Q: A glycine just past the end of a helix sits at the heart of this site on a Streptomyces N-acetylmuramoyl-L-alanine amidase.

The target is: MVSLSNLRPGASNDDVRTVQQALIDQGHAIPSGPTGFFGEQTRTAYREEQLALGYAETEPDGIPGYASLSALGATGTT

The starting antibody Fv is: VH: EVQLVQSGAEVKKPGESLKISCKGSGYSFTSSQIGWVRQMPGEGLEWLGIIFSIVSKTKYSPSFQGQVTISVDKSINTAYLHWSSLKASDTAMYFCARREGVPPDDIGKLPGFDPWGQGTLVTVSS VL: EIQMTQSPSTLSASVGDRVTITCRASQSVRFFLAWYQQKPGKAPKLLIYKADTLASGVPSRFSASGSGTEFTLTISGLQPDDFATYYCQQMRGLTWAFGQGTKVEIK

Modelled complex:
Amino acid sequence: MVSLSNLRPGASNDDVRTVQQALIDQGHAIPSGPTGFFGEQTRTAYREEQLALGYAETEPDGIPGYASLSALGATGTT
Amino acid sequence: EVQLVQSGAEVKKPGESLKISCKGSGYSFTSSQIGWVRQMPGEGLEWLGIIFSIVSKTKYSPSFQGQVTISVDKSINTAYLHWSSLKASDTAMYFCARREGVPPDDIGKLPGFDPWGQGTLVTVSS
Amino acid sequence: EIQMTQSPSTLSASVGDRVTITCRASQSVRFFLAWYQQKPGKAPKLLIYKADTLASGVPSRFSASGSGTEFTLTISGLQPDDFATYYCQQMRGLTWAFGQGTKVEIK
């Protein structure tokens, strides 16, 4: 399980690494791999997942929220 | 009511270009995801790719990457499938289909494709 | 790439029968799965989304279940309108794919 508070741009931790691996398993590219650093590659991959989940009314921001994290297969604490 | 109306059947020769259309009514393409599907004669459904209108981004099936171009003109709610050089193996029925966009707090809905266009038969022969 | 295999490929049945179609994924697609019905010369019609949720206007004799790698579509009390080809579609990530189809024929 991952904590939502650890999943922000610029963060470095094991929860980021877990989400990166989940995104890679979904088929999204993170060229540097599951580094544990939430950089632009991770944010871009997360935007792709948001699109895959049906996000379409506004531009996806690539920032994990509870609903998208749950759908990805990881649950954050709020 | 949401409808997708596709352009009419095409008979073409190898090497010719072609652009077929899928025009939507009842909803704006701005908040839609439009997919394209191929069905070769007597065969099953094959996923070609999708365009996410909100960000004007396409994602192709690996099998079709580089073989077709998917695009949208938001001003007339129309999606396109385009070949720069047709092959005989492109002979098939082509469907477009819409996936409803969902707001961020409704992401868990995970909608399928509904509705579908009526199909465009493309025949490529010498 | 995730491959989807349907079984059986063809199924012969009579009106009133209960039929079950299986879709298997080469790796987990969790609950990102839809089912479609297609009649000859027609566009596909959405039946089920999110693995088990009936689409609007679909008769209650249709139901579906499963998650991960194995999914079923069931028609309880087959009607004449149900003779068609059925497809599953995995929608995990952005590299989506259909199963090869299951044709339900009149016996």

How do they meet?

A: Every structure here is predicted, and every binding outcome is computed from those structures rather than measured. Numbering runs sequentially along each chain.

That glycine, target G54, forms a backbone hydrogen bond with heavy-chain V102. CDR-H2 covers target L51, while CDR-H3 and light-chain F32 surround target L53. Heavy-chain K57 forms a salt bridge with target E48.

Q: What does light-chain R30->I, in CDR-L1, do to binding?

A: Predicted binding suffers, so the starting design stays. The arginine hydrogen-bonds to the backbone of target A71, which an isoleucine side chain cannot do. The mutant's placement is too uncertain to describe its contacts.

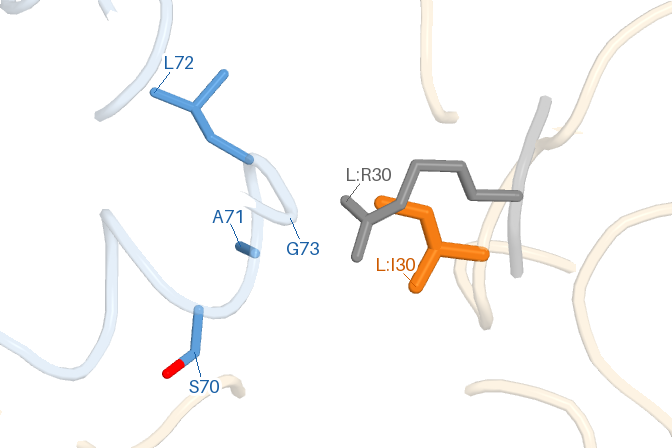
Light-chain R30->I near target S70, A71, L72 and G73, with the old side chain gray, the new one orange and the target blue. Dashes in these pictures mark polar contacts in a single prediction; a bond that most other predictions lack is treated as absent in the text.

Q: Is the binder improved by heavy-chain I107->L and L110->I, in CDR-H3?

A: It appears so in the predictions, and both are kept. Both positions still touch target L53, and heavy-chain L107 retains target Y55 while adding S68. Heavy-chain Q33 and I54 also gain contact with target G54 and E57, respectively. The reshaped hydrophobic pair may fit better, though neither mutation can be credited alone.

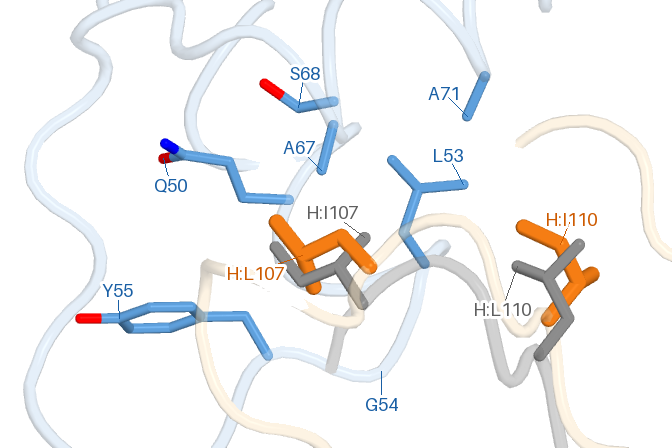
Heavy-chain I107->L and L110->I near target L53, Y55 and S68.

Q: Is the heavy-chain S53->P variant stronger than the best design so far?

A: Yes, it is predicted to be stronger, and it carries forward. Neither residue holds a steady contact with the target, so contacts don't explain the gain. Proline may stiffen CDR-H2 in a useful shape.

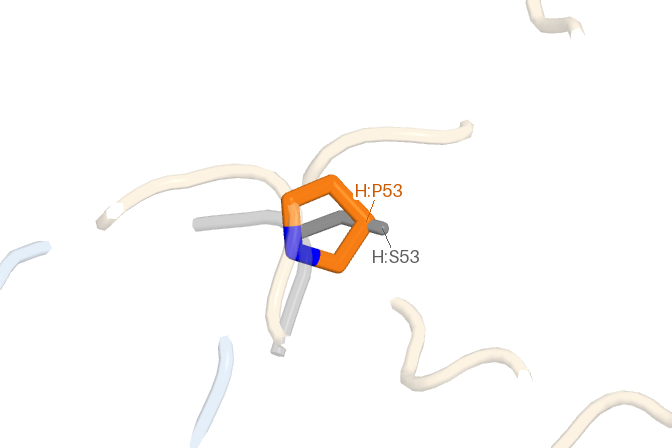
Heavy-chain S53->P, with no target residue close enough to draw.

Q: Does heavy-chain K57->Y, in CDR-H2, leave less affinity or more?

A: Less, as modelled, so lysine stays. By this step the lysine has no lasting target contact, whereas tyrosine hydrogen-bonds to target E48 and rests against L51. These added contacts leave the loss unexplained.

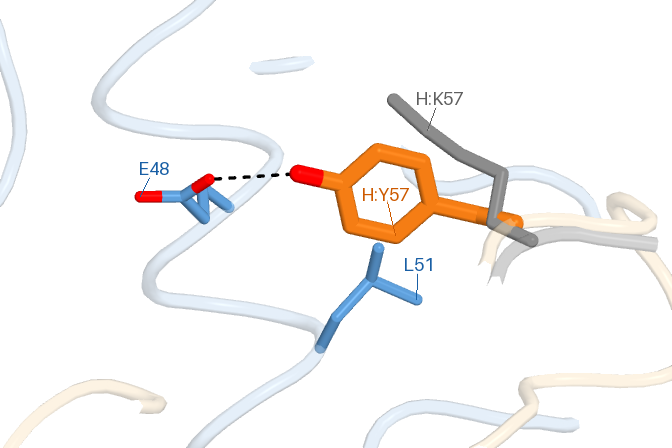
Heavy-chain K57->Y beside target E48 and L51.

Q: On the current design, would light-chain R30->I be a step backward or forward?

A: A long step backward in predicted binding, and it is dropped. The arginine here hydrogen-bonds to the backbone of target A71 and L72. Isoleucine merely leans on L72, while light-chain F32 gains target A71. Nonpolar contact seems a poor substitute at this helix end, where backbone carbonyls suit a positively charged donor.

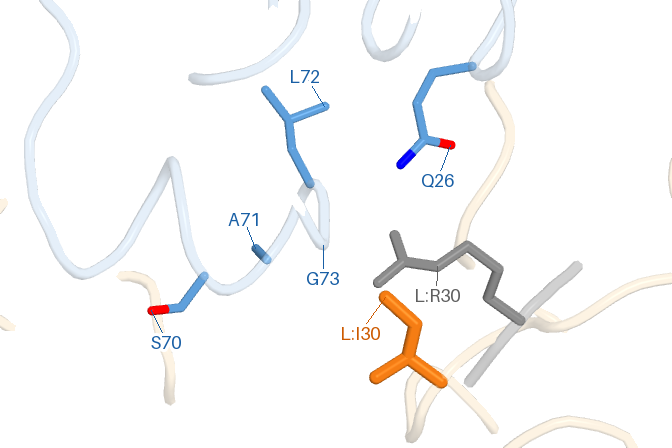
Light-chain R30->I near target Q26, S70, A71 and L72.

Q: Gain, loss or no change from heavy-chain K57->Y and E100->P with light-chain W96->K?

A: A predicted gain, and all three are kept. Heavy-chain Y57 hydrogen-bonds to target E48 and lies against E48 and L51. In CDR-L3, light-chain K96 hydrogen-bonds to the backbone of target A52, which tryptophan only grazes. In CDR-H3, heavy-chain P100 gives up a faint touch on target G54.

The antibody also shifts, gaining heavy-chain contacts with target A56, E57 and E59, while heavy-chain Q33 loses its bonds to the backbone of target L51 and Y55. Since the tyrosine alone is unfavourable, its value probably depends on this new setting.

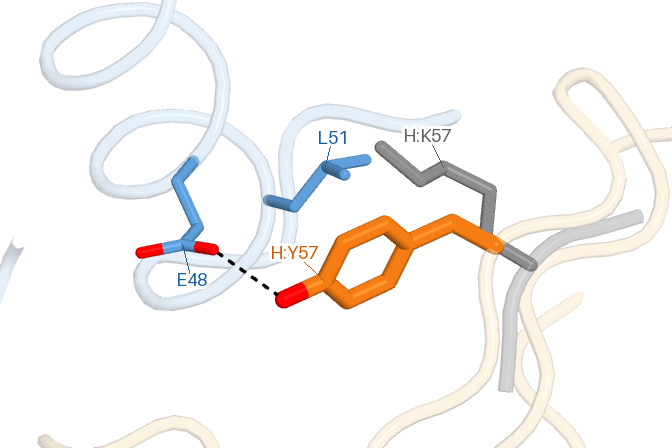
Heavy-chain K57->Y with target E48 and L51.

Q: How would you characterise heavy-chain V55->T and V102->H with light-chain F32->I?

A: Very unfavourable for computed binding, so none is kept. Threonine loses the valine's contacts with target L51 and E59, and isoleucine hardly reaches target L53, where the phenylalanine ring sits. Histidine preserves the backbone bonds to target G54 and A56 and adds a bond to L53's backbone. Uncovering the two target leucines is a plausible cause, but the mutations aren't separated.

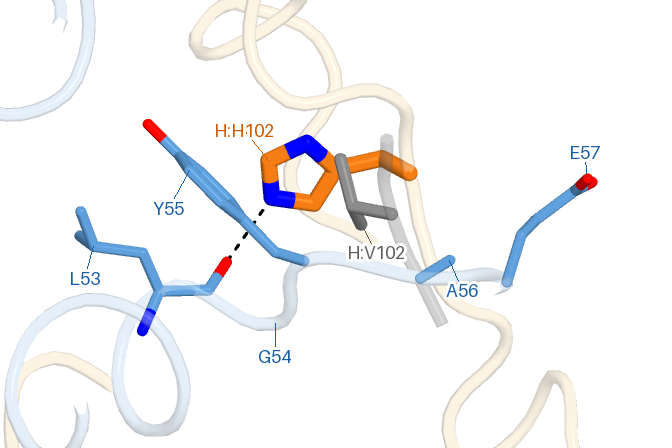
Heavy-chain V102->H along target L53 through E57.

Q: Do heavy-chain Q33->H, in CDR-H1, and I54->V, in CDR-H2, improve the binder?

A: It appears not: predicted binding worsens greatly, and both are discarded. Glutamine hydrogen-bonds to the backbone of target G54, whereas histidine touches G54 and bonds to Y55's backbone. The shorter valine keeps target E59 but trades T58 for A56. Neighbouring CDR-H2 residues lose contacts with target E48, L51 and A56, suggesting that the loop sits less well.

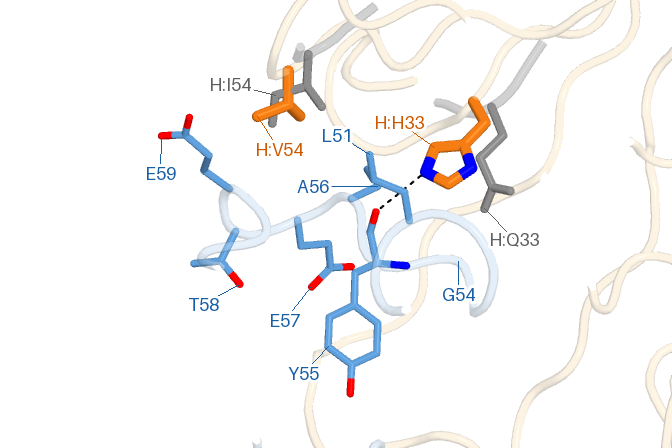
Heavy-chain Q33->H and I54->V near target L51 and G54 through E59.

Q: Does heavy-chain V55->I make a stronger binder than the best design so far?

A: No, a weaker one by prediction, so valine stays. Both side chains touch target L51 and E59, so the contacts offer no explanation. With threonine's lost contacts in mind, the spot may suit something both small and nonpolar.

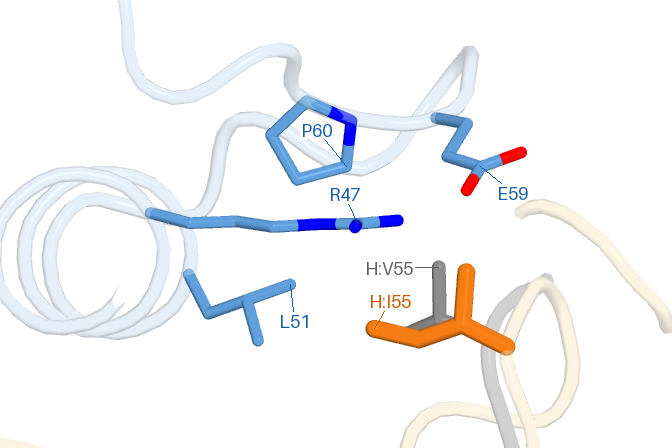
Heavy-chain V55->I among target R47, L51, E59 and P60.

Q: Does the heavy-chain Y57->F variant retain less affinity or more?

A: Its expected affinity is about the same, and tyrosine stays. Phenylalanine loses the hydrogen bond to target E48 but still lies against E48 and L51, while light-chain L94 slips off target E48. The hydroxyl therefore seems to add little.

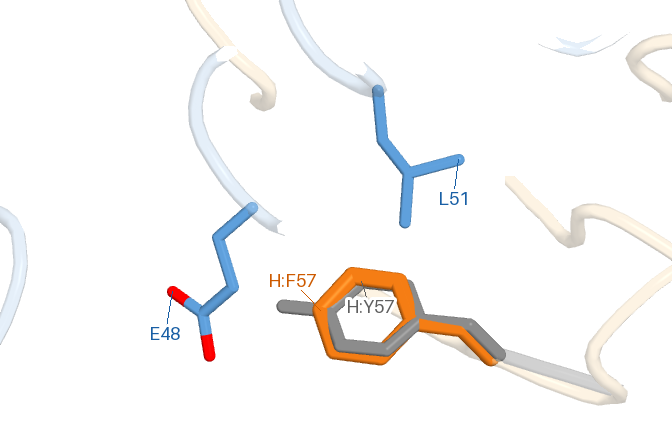
Heavy-chain Y57->F beside target E48 and L51.

Q: Would the reversal, heavy-chain Y57->K, move the binder backward or forward?

A: Backward: modelled binding worsens, and tyrosine remains. Lysine holds neither target E48 nor L51, and heavy-chain F52 and light-chain L94 lose target A56 and L51, respectively. Together with the phenylalanine result, this suggests that the ring is what helps in the shifted pose.

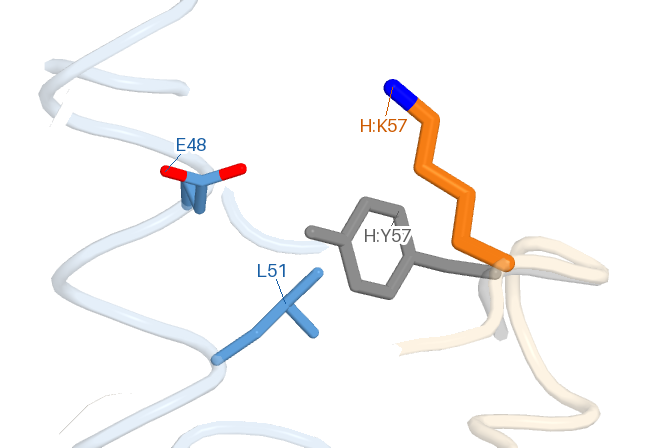
Heavy-chain Y57->K beside target E48 and L51.

Q: Gain, loss or no change from heavy-chain V102->H and P103->Y with light-chain R30->P?

A: A large predicted loss, and none carries forward. Histidine keeps the backbone bond to target G54 but loses the one to A56. Tyrosine only brushes target Y55 and E57, where the original proline sits against E57. Light-chain P30 loses the arginine's bond to target S70's backbone and its contact with A71. Any of these could contribute.

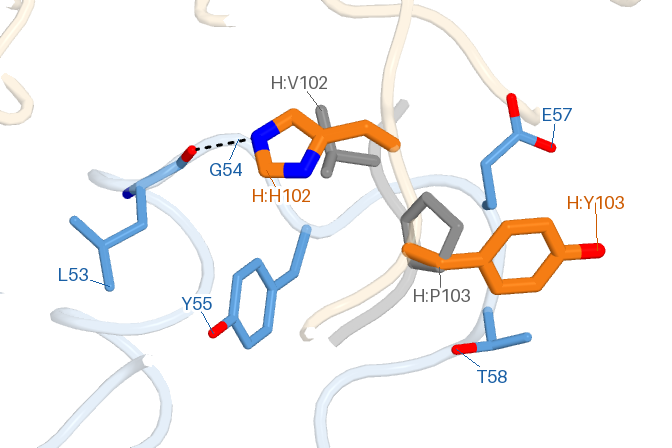
Heavy-chain V102->H and P103->Y near target G54, Y55 and E57.

Q: What is the effect of heavy-chain S31->N, in CDR-H1, with light-chain F32->V?

A: Predicted binding suffers badly, so both are dropped. Asparagine keeps serine's contact with target E57 and adds a bond to its backbone, but valine falls short of target L53. Light-chain R92 also loses that leucine, and heavy-chain V102 loses its bond to target A56. Exposing the leucine may be costly, though either mutation could be responsible.

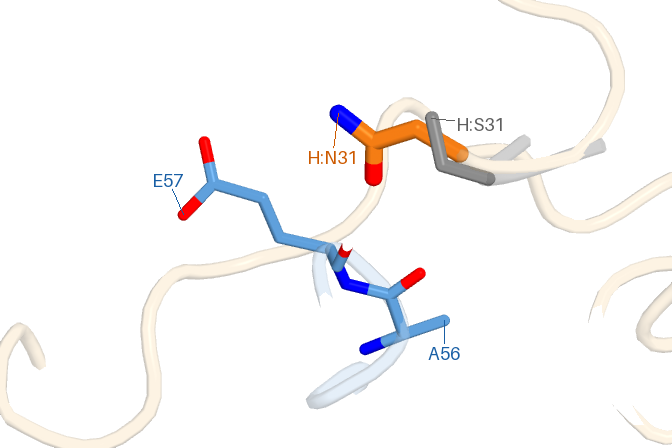
Heavy-chain S31->N beside target A56 and E57.

Q: Is the binder improved by heavy-chain S31->Y alone?

A: Apparently not: computed binding is far worse, and serine stays. Tyrosine keeps target E57 and adds A56, but heavy-chain V102 loses its backbone bond to that alanine. Heavy-chain I54 and light-chain R92 also lose target T58 and L53, respectively. The bulky ring may push the surrounding interface out of register.

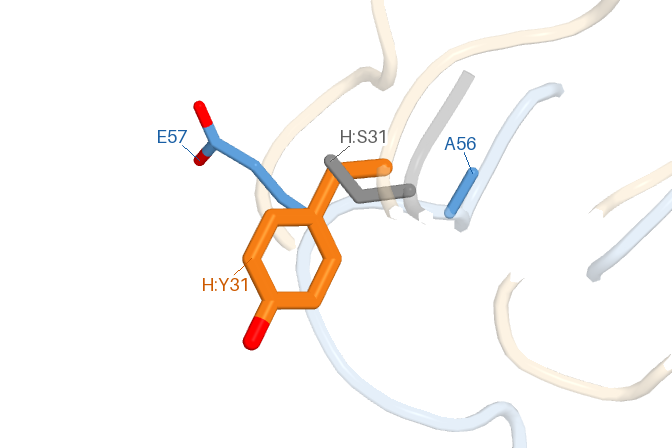
Heavy-chain S31->Y beside target A56 and E57.

Q: Would heavy-chain Y57->G and P104->T be a step backward or forward?

A: Far backward for predicted binding, and neither is kept. Glycine gives up the ring's contacts with target E48 and L51, and heavy-chain V55 and light-chain L94 lose that leucine too. In CDR-H3, threonine only skims the target, as proline does, while heavy-chain R99 gains a bond to target A52's backbone. Lost cover on the leucine is a likely cause, though a looser CDR-H3 could contribute.

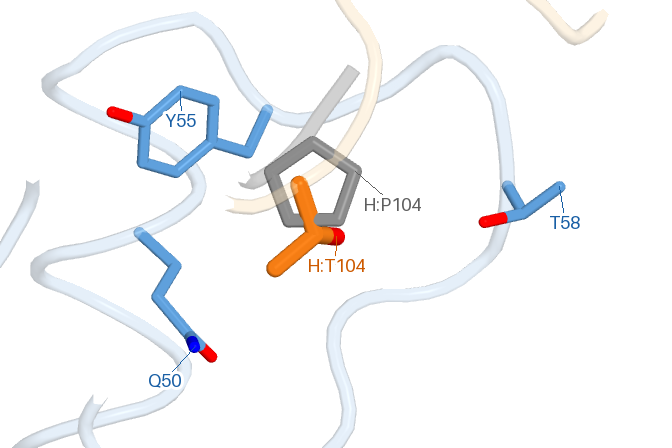
Heavy-chain P104->T near target Q50, Y55 and T58.

Q: Which design comes out best overall?

A: The one carrying heavy-chain S53->P, K57->Y, E100->P, I107->L and L110->I with light-chain W96->K. It is predicted to bind far better than the start, with a confidently modelled interface.

Its sequence is: VH: EVQLVQSGAEVKKPGESLKISCKGSGYSFTSSQIGWVRQMPGEGLEWLGIIFPIVSYTKYSPSFQGQVTISVDKSINTAYLHWSSLKASDTAMYFCARRPGVPPDDLGKIPGFDPWGQGTLVTVSS VL: EIQMTQSPSTLSASVGDRVTITCRASQSVRFFLAWYQQKPGKAPKLLIYKADTLASGVPSRFSASGSGTEFTLTISGLQPDDFATYYCQQMRGLTKAFGQGTKVEIK

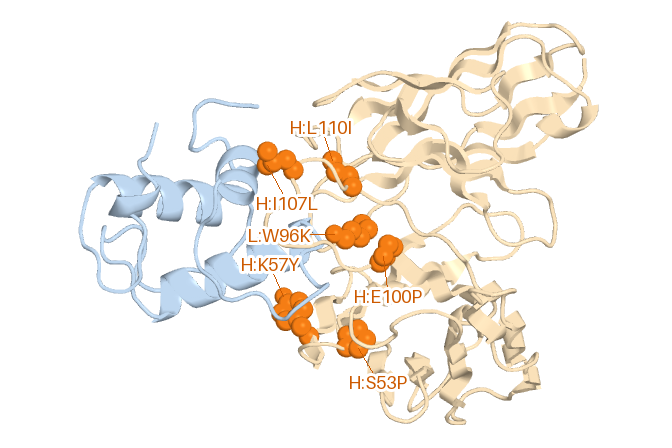
The whole final complex, with the target pale blue, the binder pale orange and the side chains that differ from the start as orange spheres.

Q: What does this target want from a binder?

A: The predictions favor nonpolar cover over target L51 and L53. Heavy-chain F52, V55 and an aromatic ring at 57 join light-chain L94 over the first, although the ring helps only in the shifted pose. Light-chain F32 covers the second, and heavy-chain L107 rests nearby on target Y66 and A67.

They also favor hydrogen bonds to the target's backbone. Heavy-chain V102 pairs with target G54 and A56, and heavy-chain Q33 bonds to the same glycine. Long, positive donors at light-chain R30, R92 and K96 reach target S70, A71 and A52, respectively, with light-chain R92 also forming a salt bridge to target E49.

They disfavor isoleucine at light-chain 30, extra bulk at heavy-chain 31 or 55 and, less certainly, smaller aliphatic residues at light-chain 32. A new local contact is a poor trade when it disturbs the leucine cover or the backbone pairing.